The target is the ribosomal protein S18 acetylase RimI-like enzyme.

Target sequence: MPIRRAAAEELPLLQDIERAAGEPFRALGMPEIADDDPPSLDLLRTYQLAGRAWVFSGTRTGRPDGYLIWQQVDGGAHIDQVSVHPRAARRGVGRALIEHLQRESGAAALTLTTFAEVPWNAPYYARLGFRTLTGAELTDGLRRIVAEEASAGLDRWARVCMRRTASPAP

Starting minibinder sequence: SEDEKEREELAELFRAVFRAMFGLLGYVGPDAEANIEENMKEIAKMSIEEQKEFLERLLKALFEVVNRRRQK

Every structure and every verdict on binding here comes from a prediction of the interface, not from a measurement.

The first mutant carries E64V. Glu64, on the binder's third helix, hydrogen-bonds to target Ser40 but also sits near the like charge of target Asp42. With E64V, the binder likely ranks below the starting design. The model cannot place this mutant reliably. Valine removes the repulsion but cannot hydrogen-bond through its side chain and suits a helix less well, so the trade may cost more than it returns.

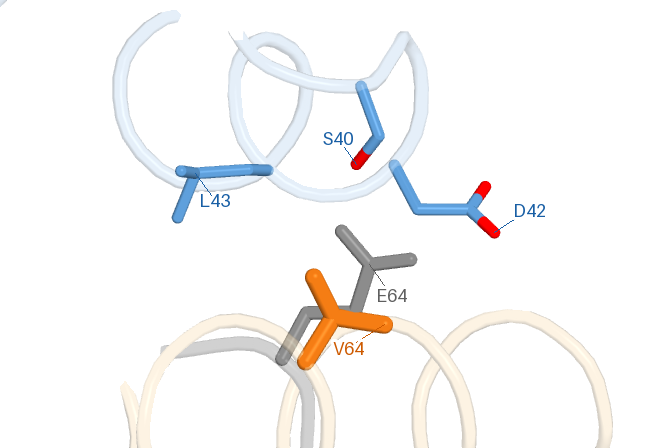
E64V overlaid on the earlier pose near target Ser40, Asp42 and Leu43, with the old side chain gray, the new one orange and target residues blue. These views use one predicted model apiece and draw its polar contacts as dashes; the description keeps to bonds found in a majority of the models.

The next mutant combines L24I, L25F, E64A and R68K. Binder Leu25, on the first helix, rests against target Tyr47 and Gln71, and its backbone hydrogen-bonds to target Arg52 and Gln72. Leu24 grazes target Gln71, Glu64 bonds to target Ser40, and Arg68 lies against target Leu43. If these edits are made, binding is likely to be far poorer. No dependable pose emerges. Phenylalanine may crowd Leu25's site, but the blame cannot be assigned to one edit.

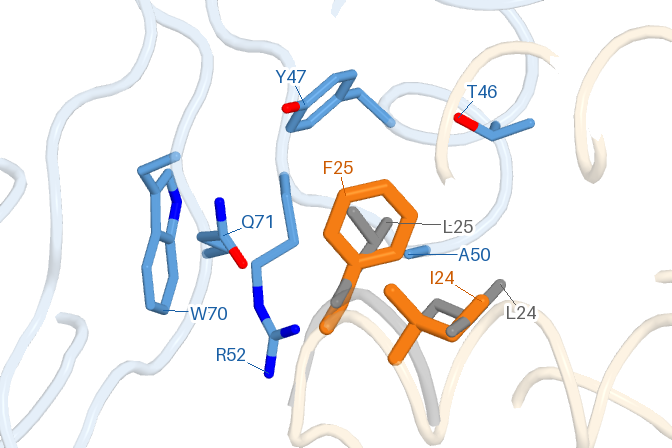
L25F and L24I near target Tyr47, Arg52 and Gln71.

G26Q, N35W, K60A and R69K come together. Asn35, on the binder's second helix, hydrogen-bonds to the backbone of target Leu49. The others only brush the target: Gly26 at Arg52 and Gln72, Lys60 at Asp42, and Arg69 at Glu148. For this mutant, binding probably deteriorates sharply. Its placement is uncertain, though a bulky tryptophan or the loss of a flexible loop glycine could each plausibly spoil the fit.

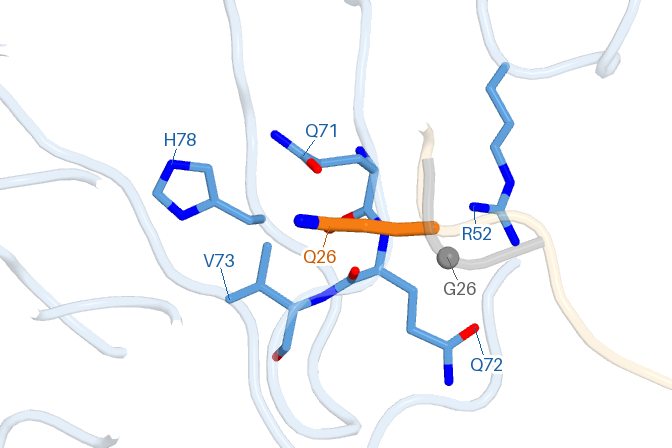
G26Q overlaid on the earlier pose near target Arg52, Gln71 and Gln72.

N35Q lengthens by one carbon the binder side chain that bonds to the backbone of target Leu49. With N35Q, the binder likely ranks above the starting design, and this becomes the best design so far. Gln35 hydrogen-bonds to target Arg5 and settles against target Ala50. The extra reach seems to let the same amide group find a new partner while adding some packing.

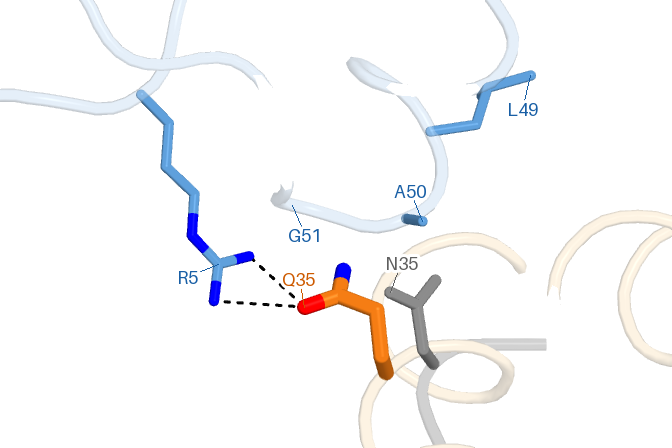
N35Q near target Arg5, Leu49 and Ala50.

Onto that design go L25K, R68K, R70S and K72R. Binder Leu25 nestles against target Tyr47 and Gln71. In the binder's tail, Arg68 skims target Leu43, Arg70 forms a salt bridge with target Asp80 and touches Glu149, and Lys72 pairs with target Glu18. If these edits are made, binding is likely to be much poorer. The model finds no convincing arrangement. Putting a charge in Leu25's packed site is a reasonable suspect, although the tail edits may contribute.

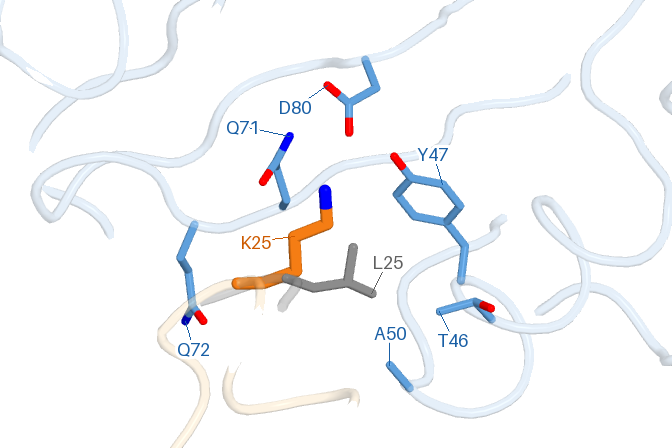
L25K overlaid on the earlier pose near target Tyr47, Gln71 and Gln72.

Another mutant has E53K, K60R and R69K. Binder Glu53 and Arg69 have no lasting contact with the target, and Lys60 only grazes target Asp42. For this mutant, binding probably improves, and all three edits are kept. The contacts are essentially unchanged and do not explain the gain. K60R leaves a positive side chain near an aspartate, and E53K makes the binder more positive, which might suit this acidic surface.

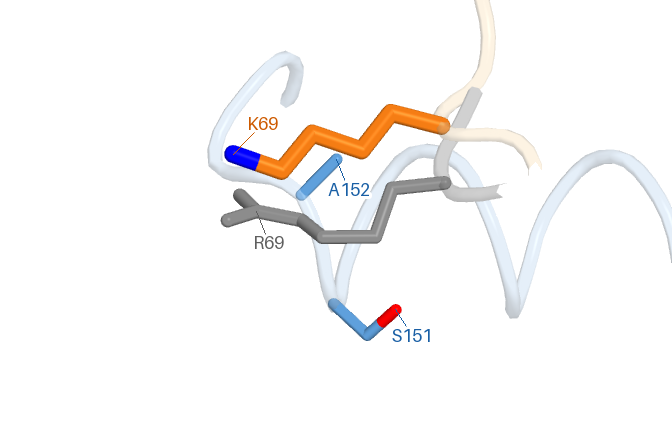
R69K near target Ser151 and Ala152.

Y27D alters the loop after the binder's first helix, where Tyr27 lies against target Ala50 and Arg52. With Y27D, the binder likely ranks far below the best design so far. No trustworthy pose results. An aspartate might look like a partner for arginine, but this site appears to need nonpolar surface, which a short, charged side chain cannot supply.

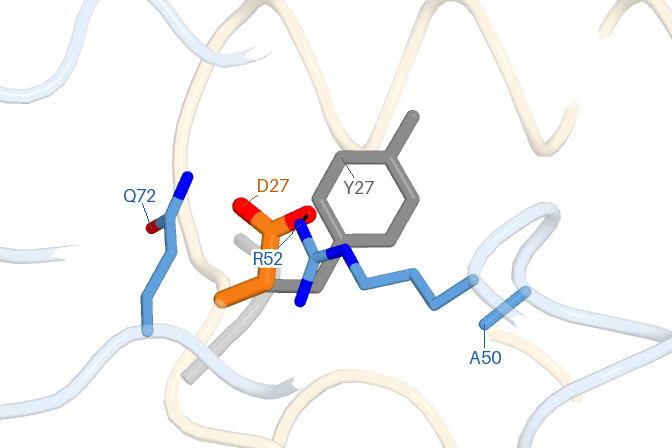
Y27D near target Ala50, Arg52 and Gln72.

L24M, V65A and K72A follow. Binder Leu24 brushes target Gln71, Val65 sits against target Thr46, and Lys72 reaches target Glu18 and Ile33 through a salt bridge and packing, respectively. If these edits are made, binding is likely to be far poorer. The binder's position becomes uncertain. Both alanines cut back side chains that were making contacts, a plausible cause, though neither is tested alone.

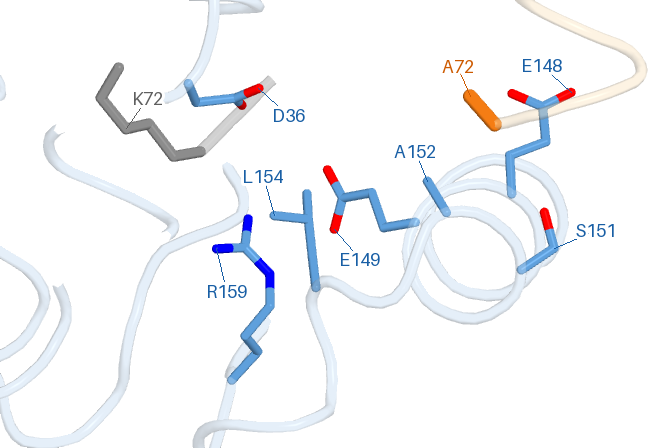
K72A overlaid on the earlier pose near target Asp36, Glu149 and Ala152.

The next edits are L58E, E64G and R70K. Binder Leu58 lightly touches target Leu49, and Glu64 skims target Ser40 and Asp42. Arg70 forms salt bridges with target Asp80 and Glu148 and lies along Ile145 and Glu149. For this mutant, binding probably deteriorates greatly. Without a reliable pose, several explanations stay open: a charge beside a leucine, a helix loosened by glycine, or a lysine unable to reproduce arginine's bonding.

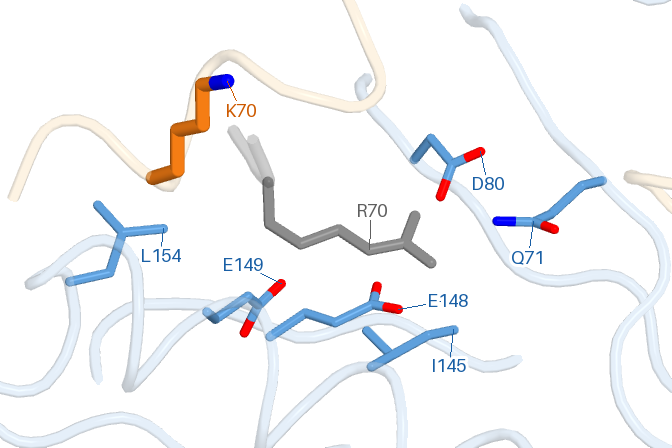
R70K overlaid on the earlier pose near target Asp80, Ile145 and Glu148.

Y27L, Q35I, V65S and R70N are tried together. Binder Tyr27 covers target Ala50 and Arg52, Gln35 bonds to target Arg5, Val65 meets target Thr46, and Arg70 pairs with target Asp80 and Glu148. With these edits, the binder likely ranks alongside the best design so far, which stays in place. Leu27 preserves the tyrosine's contacts, and Ile35 still touches target Ala50 but loses the hydrogen bond. Ser65 hardly reaches target Thr46, Asn70 has no steady partner, and Lys72 lets go of target Glu18 and Ile33. Either these lost contacts matter little, or a helpful edit offsets them.

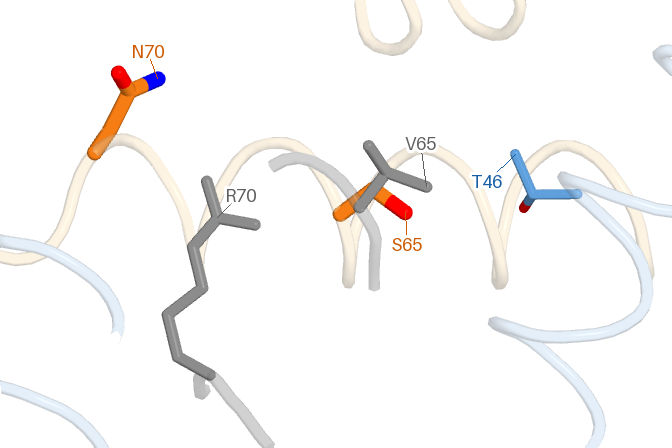
R70N and V65S with target Thr46, the old binder overlaid on the new pose.

V66A trims a residue on the binder's third helix that has no consistent contact with the target. If V66A is made, binding is likely to be better, and the edit is carried forward. Ala66 has no steady partner either, so the contacts offer no explanation. Alanine favors a helix more than valine does and may steady the stretch leading into the tail.

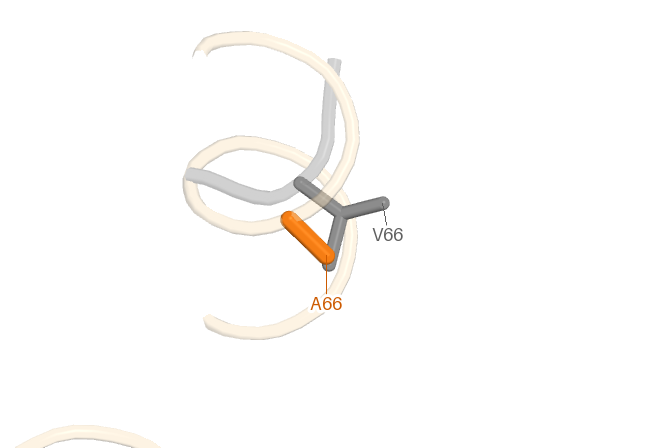
V66A, with no target residue close enough to be drawn.

The next mutant joins F22L, R70A, Q71R and K72Q. Phe22, on the binder's first helix, presses against target Leu49 and Ala50. In the binder's tail, Arg70 now just grazes target Glu148, Gln71 has no stable partner, and Lys72 brushes target Ala152. For this mutant, binding probably deteriorates severely. Leu22 keeps target Ala50 but loses Leu49, while binder Tyr27, Glu64 and Arg68 lose their holds on target Ala50, Ser40 and Leu43. New contacts do appear: Gln72 bonds to target Arg144, Glu38 pairs with target Arg5, and Met21 and Asn39 reach target Leu49. Removing the aromatic ring may shift the whole interface unfavorably, but the tail edits could share responsibility.

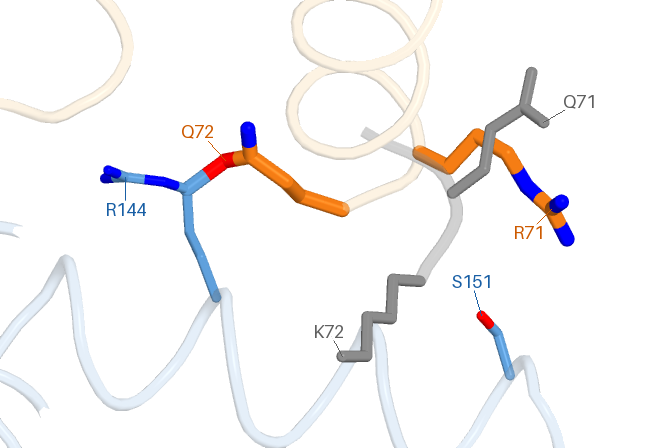
K72Q and Q71R near target Arg144 and Ser151, the old binder overlaid on the new pose.

Y27L now comes alone, replacing the binder tyrosine that lies against target Ala50 and Arg52. With Y27L, the binder likely ranks above the best design so far and replaces it. Leu27 holds the same partners, while Gln35 gains a hydrogen bond to the backbone of target Leu49 and Glu38 gains a salt bridge with target Arg5. Taken with Y27D, this suggests that the site needs nonpolar packing but no ring, and that the smaller leucine lets the second helix settle closer.

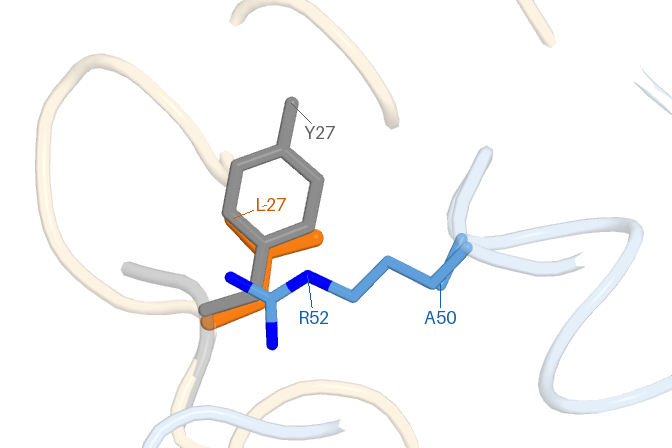
Y27L near target Ala50 and Arg52.

R68I changes the start of the binder's tail, where Arg68 lies along target Leu43 and hydrogen-bonds to target Gln71. If R68I is made, binding is likely to be much poorer. Ile68 scarcely reaches target Leu43, and the hydrogen bond is gone. Arginine seems to do two jobs here, packing with its long stem and bonding with its tip, and the shorter, branched isoleucine does neither well.

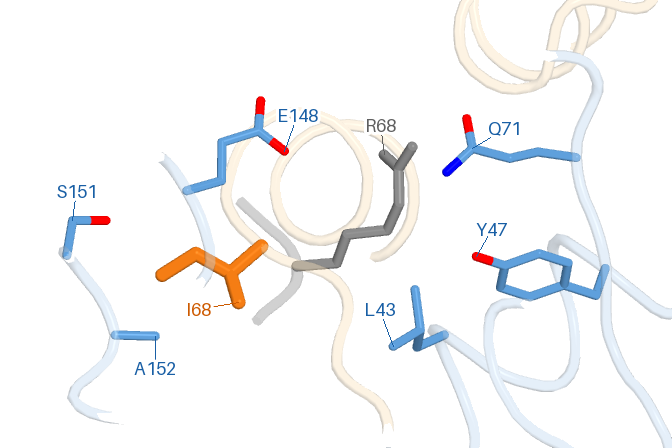
R68I near target Leu43, Tyr47 and Gln71.

Q71R edits the binder's own Gln71, which loosely touches target Pro38, Pro39, Gln81, Leu154 and Arg159. For the Q71R mutant, binding probably stays about the same, and the edit is not kept. Arg71 skims a similar patch, now including target Glu149, without forming a salt bridge. Neither side chain appears engaged enough to matter much.

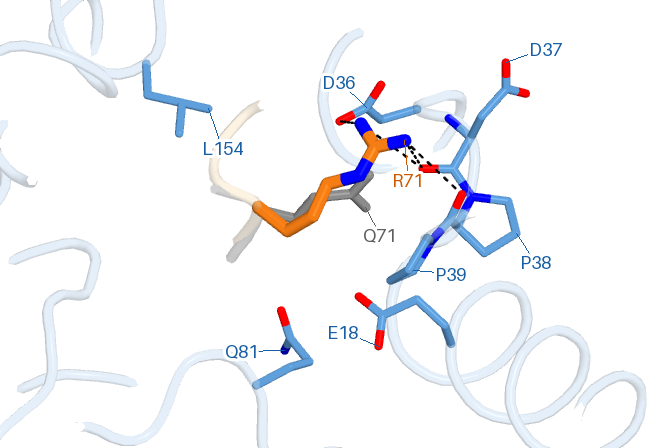
Q71R near target Pro38, Pro39, Gln81 and Leu154.

K72R swaps the binder's C-terminal lysine, which forms a salt bridge with target Glu18 and rests against Glu18 and Ile33. With K72R, the binder likely ranks level with the best design so far, so lysine stays. Arg72 retains those contacts, touches target Phe25 and hydrogen-bonds to the backbones of target Glu18 and Ile33. Extra contacts at a chain end may be worth little because it is costly to hold a mobile tail still.

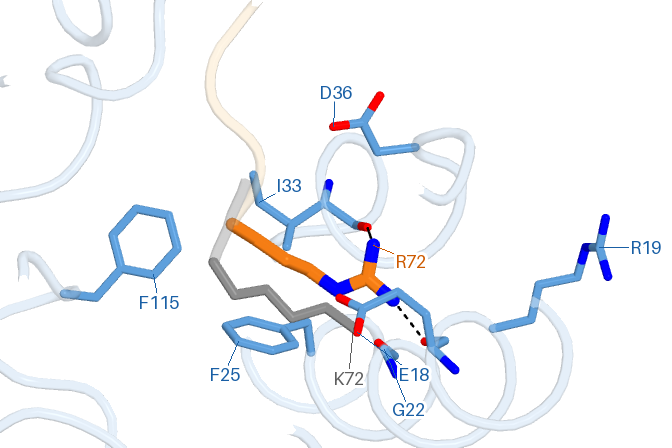
K72R near target Glu18, Phe25 and Ile33.

A61Y enlarges a residue on the binder's third helix that sits against target Asp42. If A61Y is made, binding is likely to be poorer. Tyr61 spreads across target Asp42, Arg45 and Leu49, but binder Arg68 loses its packing against target Leu43. The ring may act as a wedge, gaining local contact at the expense of the fit farther along.

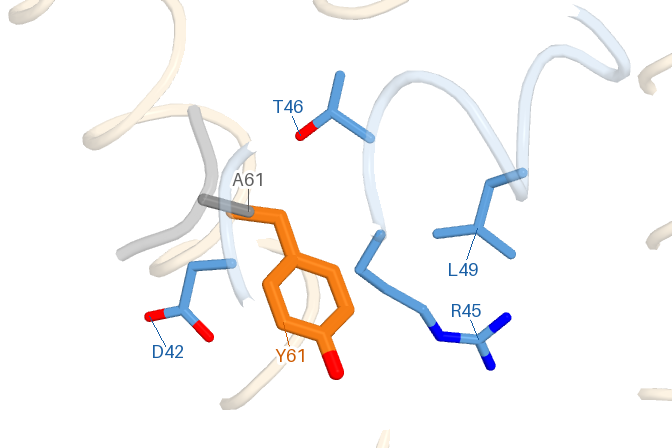
A61Y near target Asp42, Arg45 and Leu49.

F54Y, R57E, L58V and V65L all fall on the binder's third helix. Phe54 lies against target Arg45 and Leu49, Arg57 grazes target Asp42, Leu58 brushes target Leu49, and Val65 meets target Thr46. For this mutant, binding probably improves, and the edits are kept. Tyr54 makes lighter contact, but Glu57 forms a salt bridge with target Arg45, Val58 sits against target Leu49, and Leu65 spans target Leu43 and Thr46. Binder Met21 and Ala61 also gain packing against target Leu49 and Arg45, respectively. Better charge pairing and a snugger helix are plausible reasons, though no single edit can take the credit.

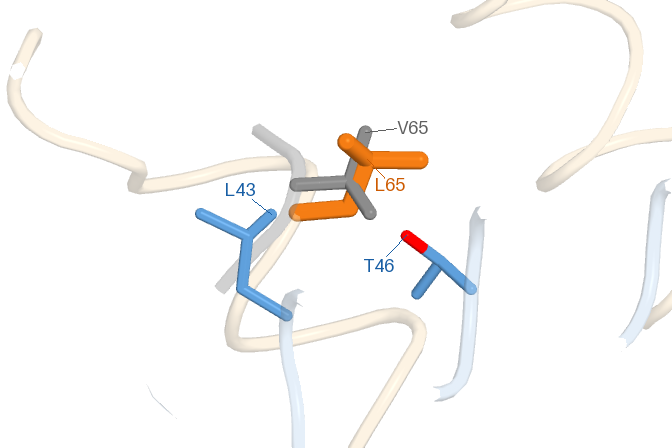
V65L near target Leu43 and Thr46.

That mutant is the best design overall, carrying Y27L, N35Q, E53K, F54Y, R57E, L58V, K60R, V65L, V66A and R69K. It is predicted to bind far better than the starting design, and its interface is modelled with confidence.

Final sequence: SEDEKEREELAELFRAVFRAMFGLLGLVGPDAEAQIEENMKEIAKMSIEEQKKYLEEVLRALFELANRKRQK

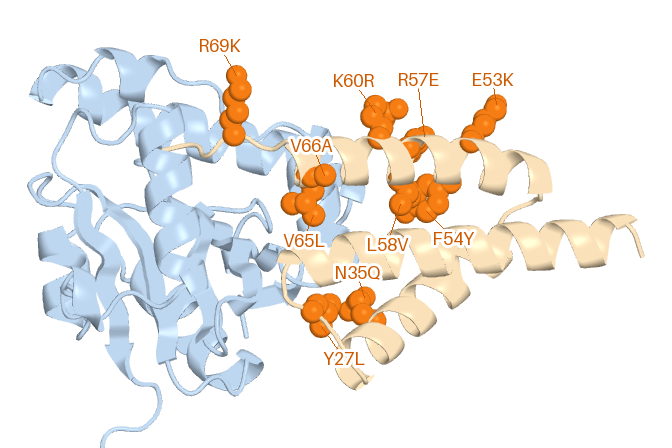
The whole final complex, with the target pale blue, the binder pale orange and side chains that differ from the start as orange spheres.

The predictions favor a binder that covers target Leu43, Thr46, Tyr47, Leu49 and Ala50 with nonpolar side chains. Binder Phe18, Met21, Phe22, Leu25, Leu27, Val58 and Leu65 provide that cover, with Leu25 also bonding through its backbone to target Arg52 and Gln72. Polar partners surround this patch: Gln35 and Glu38 for target Arg5, Glu57 for target Arg45, Arg60 for target Asp42, and Glu64 for target Ser40. Binder Arg68 both packs against target Leu43 and bonds to Tyr47. The tail's Arg70 and Lys72 meet target Asp80, Glu148 and Glu18, although these contacts come and go and their value is less certain.

Single edits give the clearest guidance, favoring leucine at binder position 27, glutamine at 35, alanine at 61 and 66, glutamate at 64 and arginine at 68. They argue against an acid at 27, a large ring at 61, and branched nonpolar replacements at 64 and 68. Combined edits also suggest caution about replacing Phe22 or Leu25. Above all, the predictions favor preserving the central fit over simply adding contacts.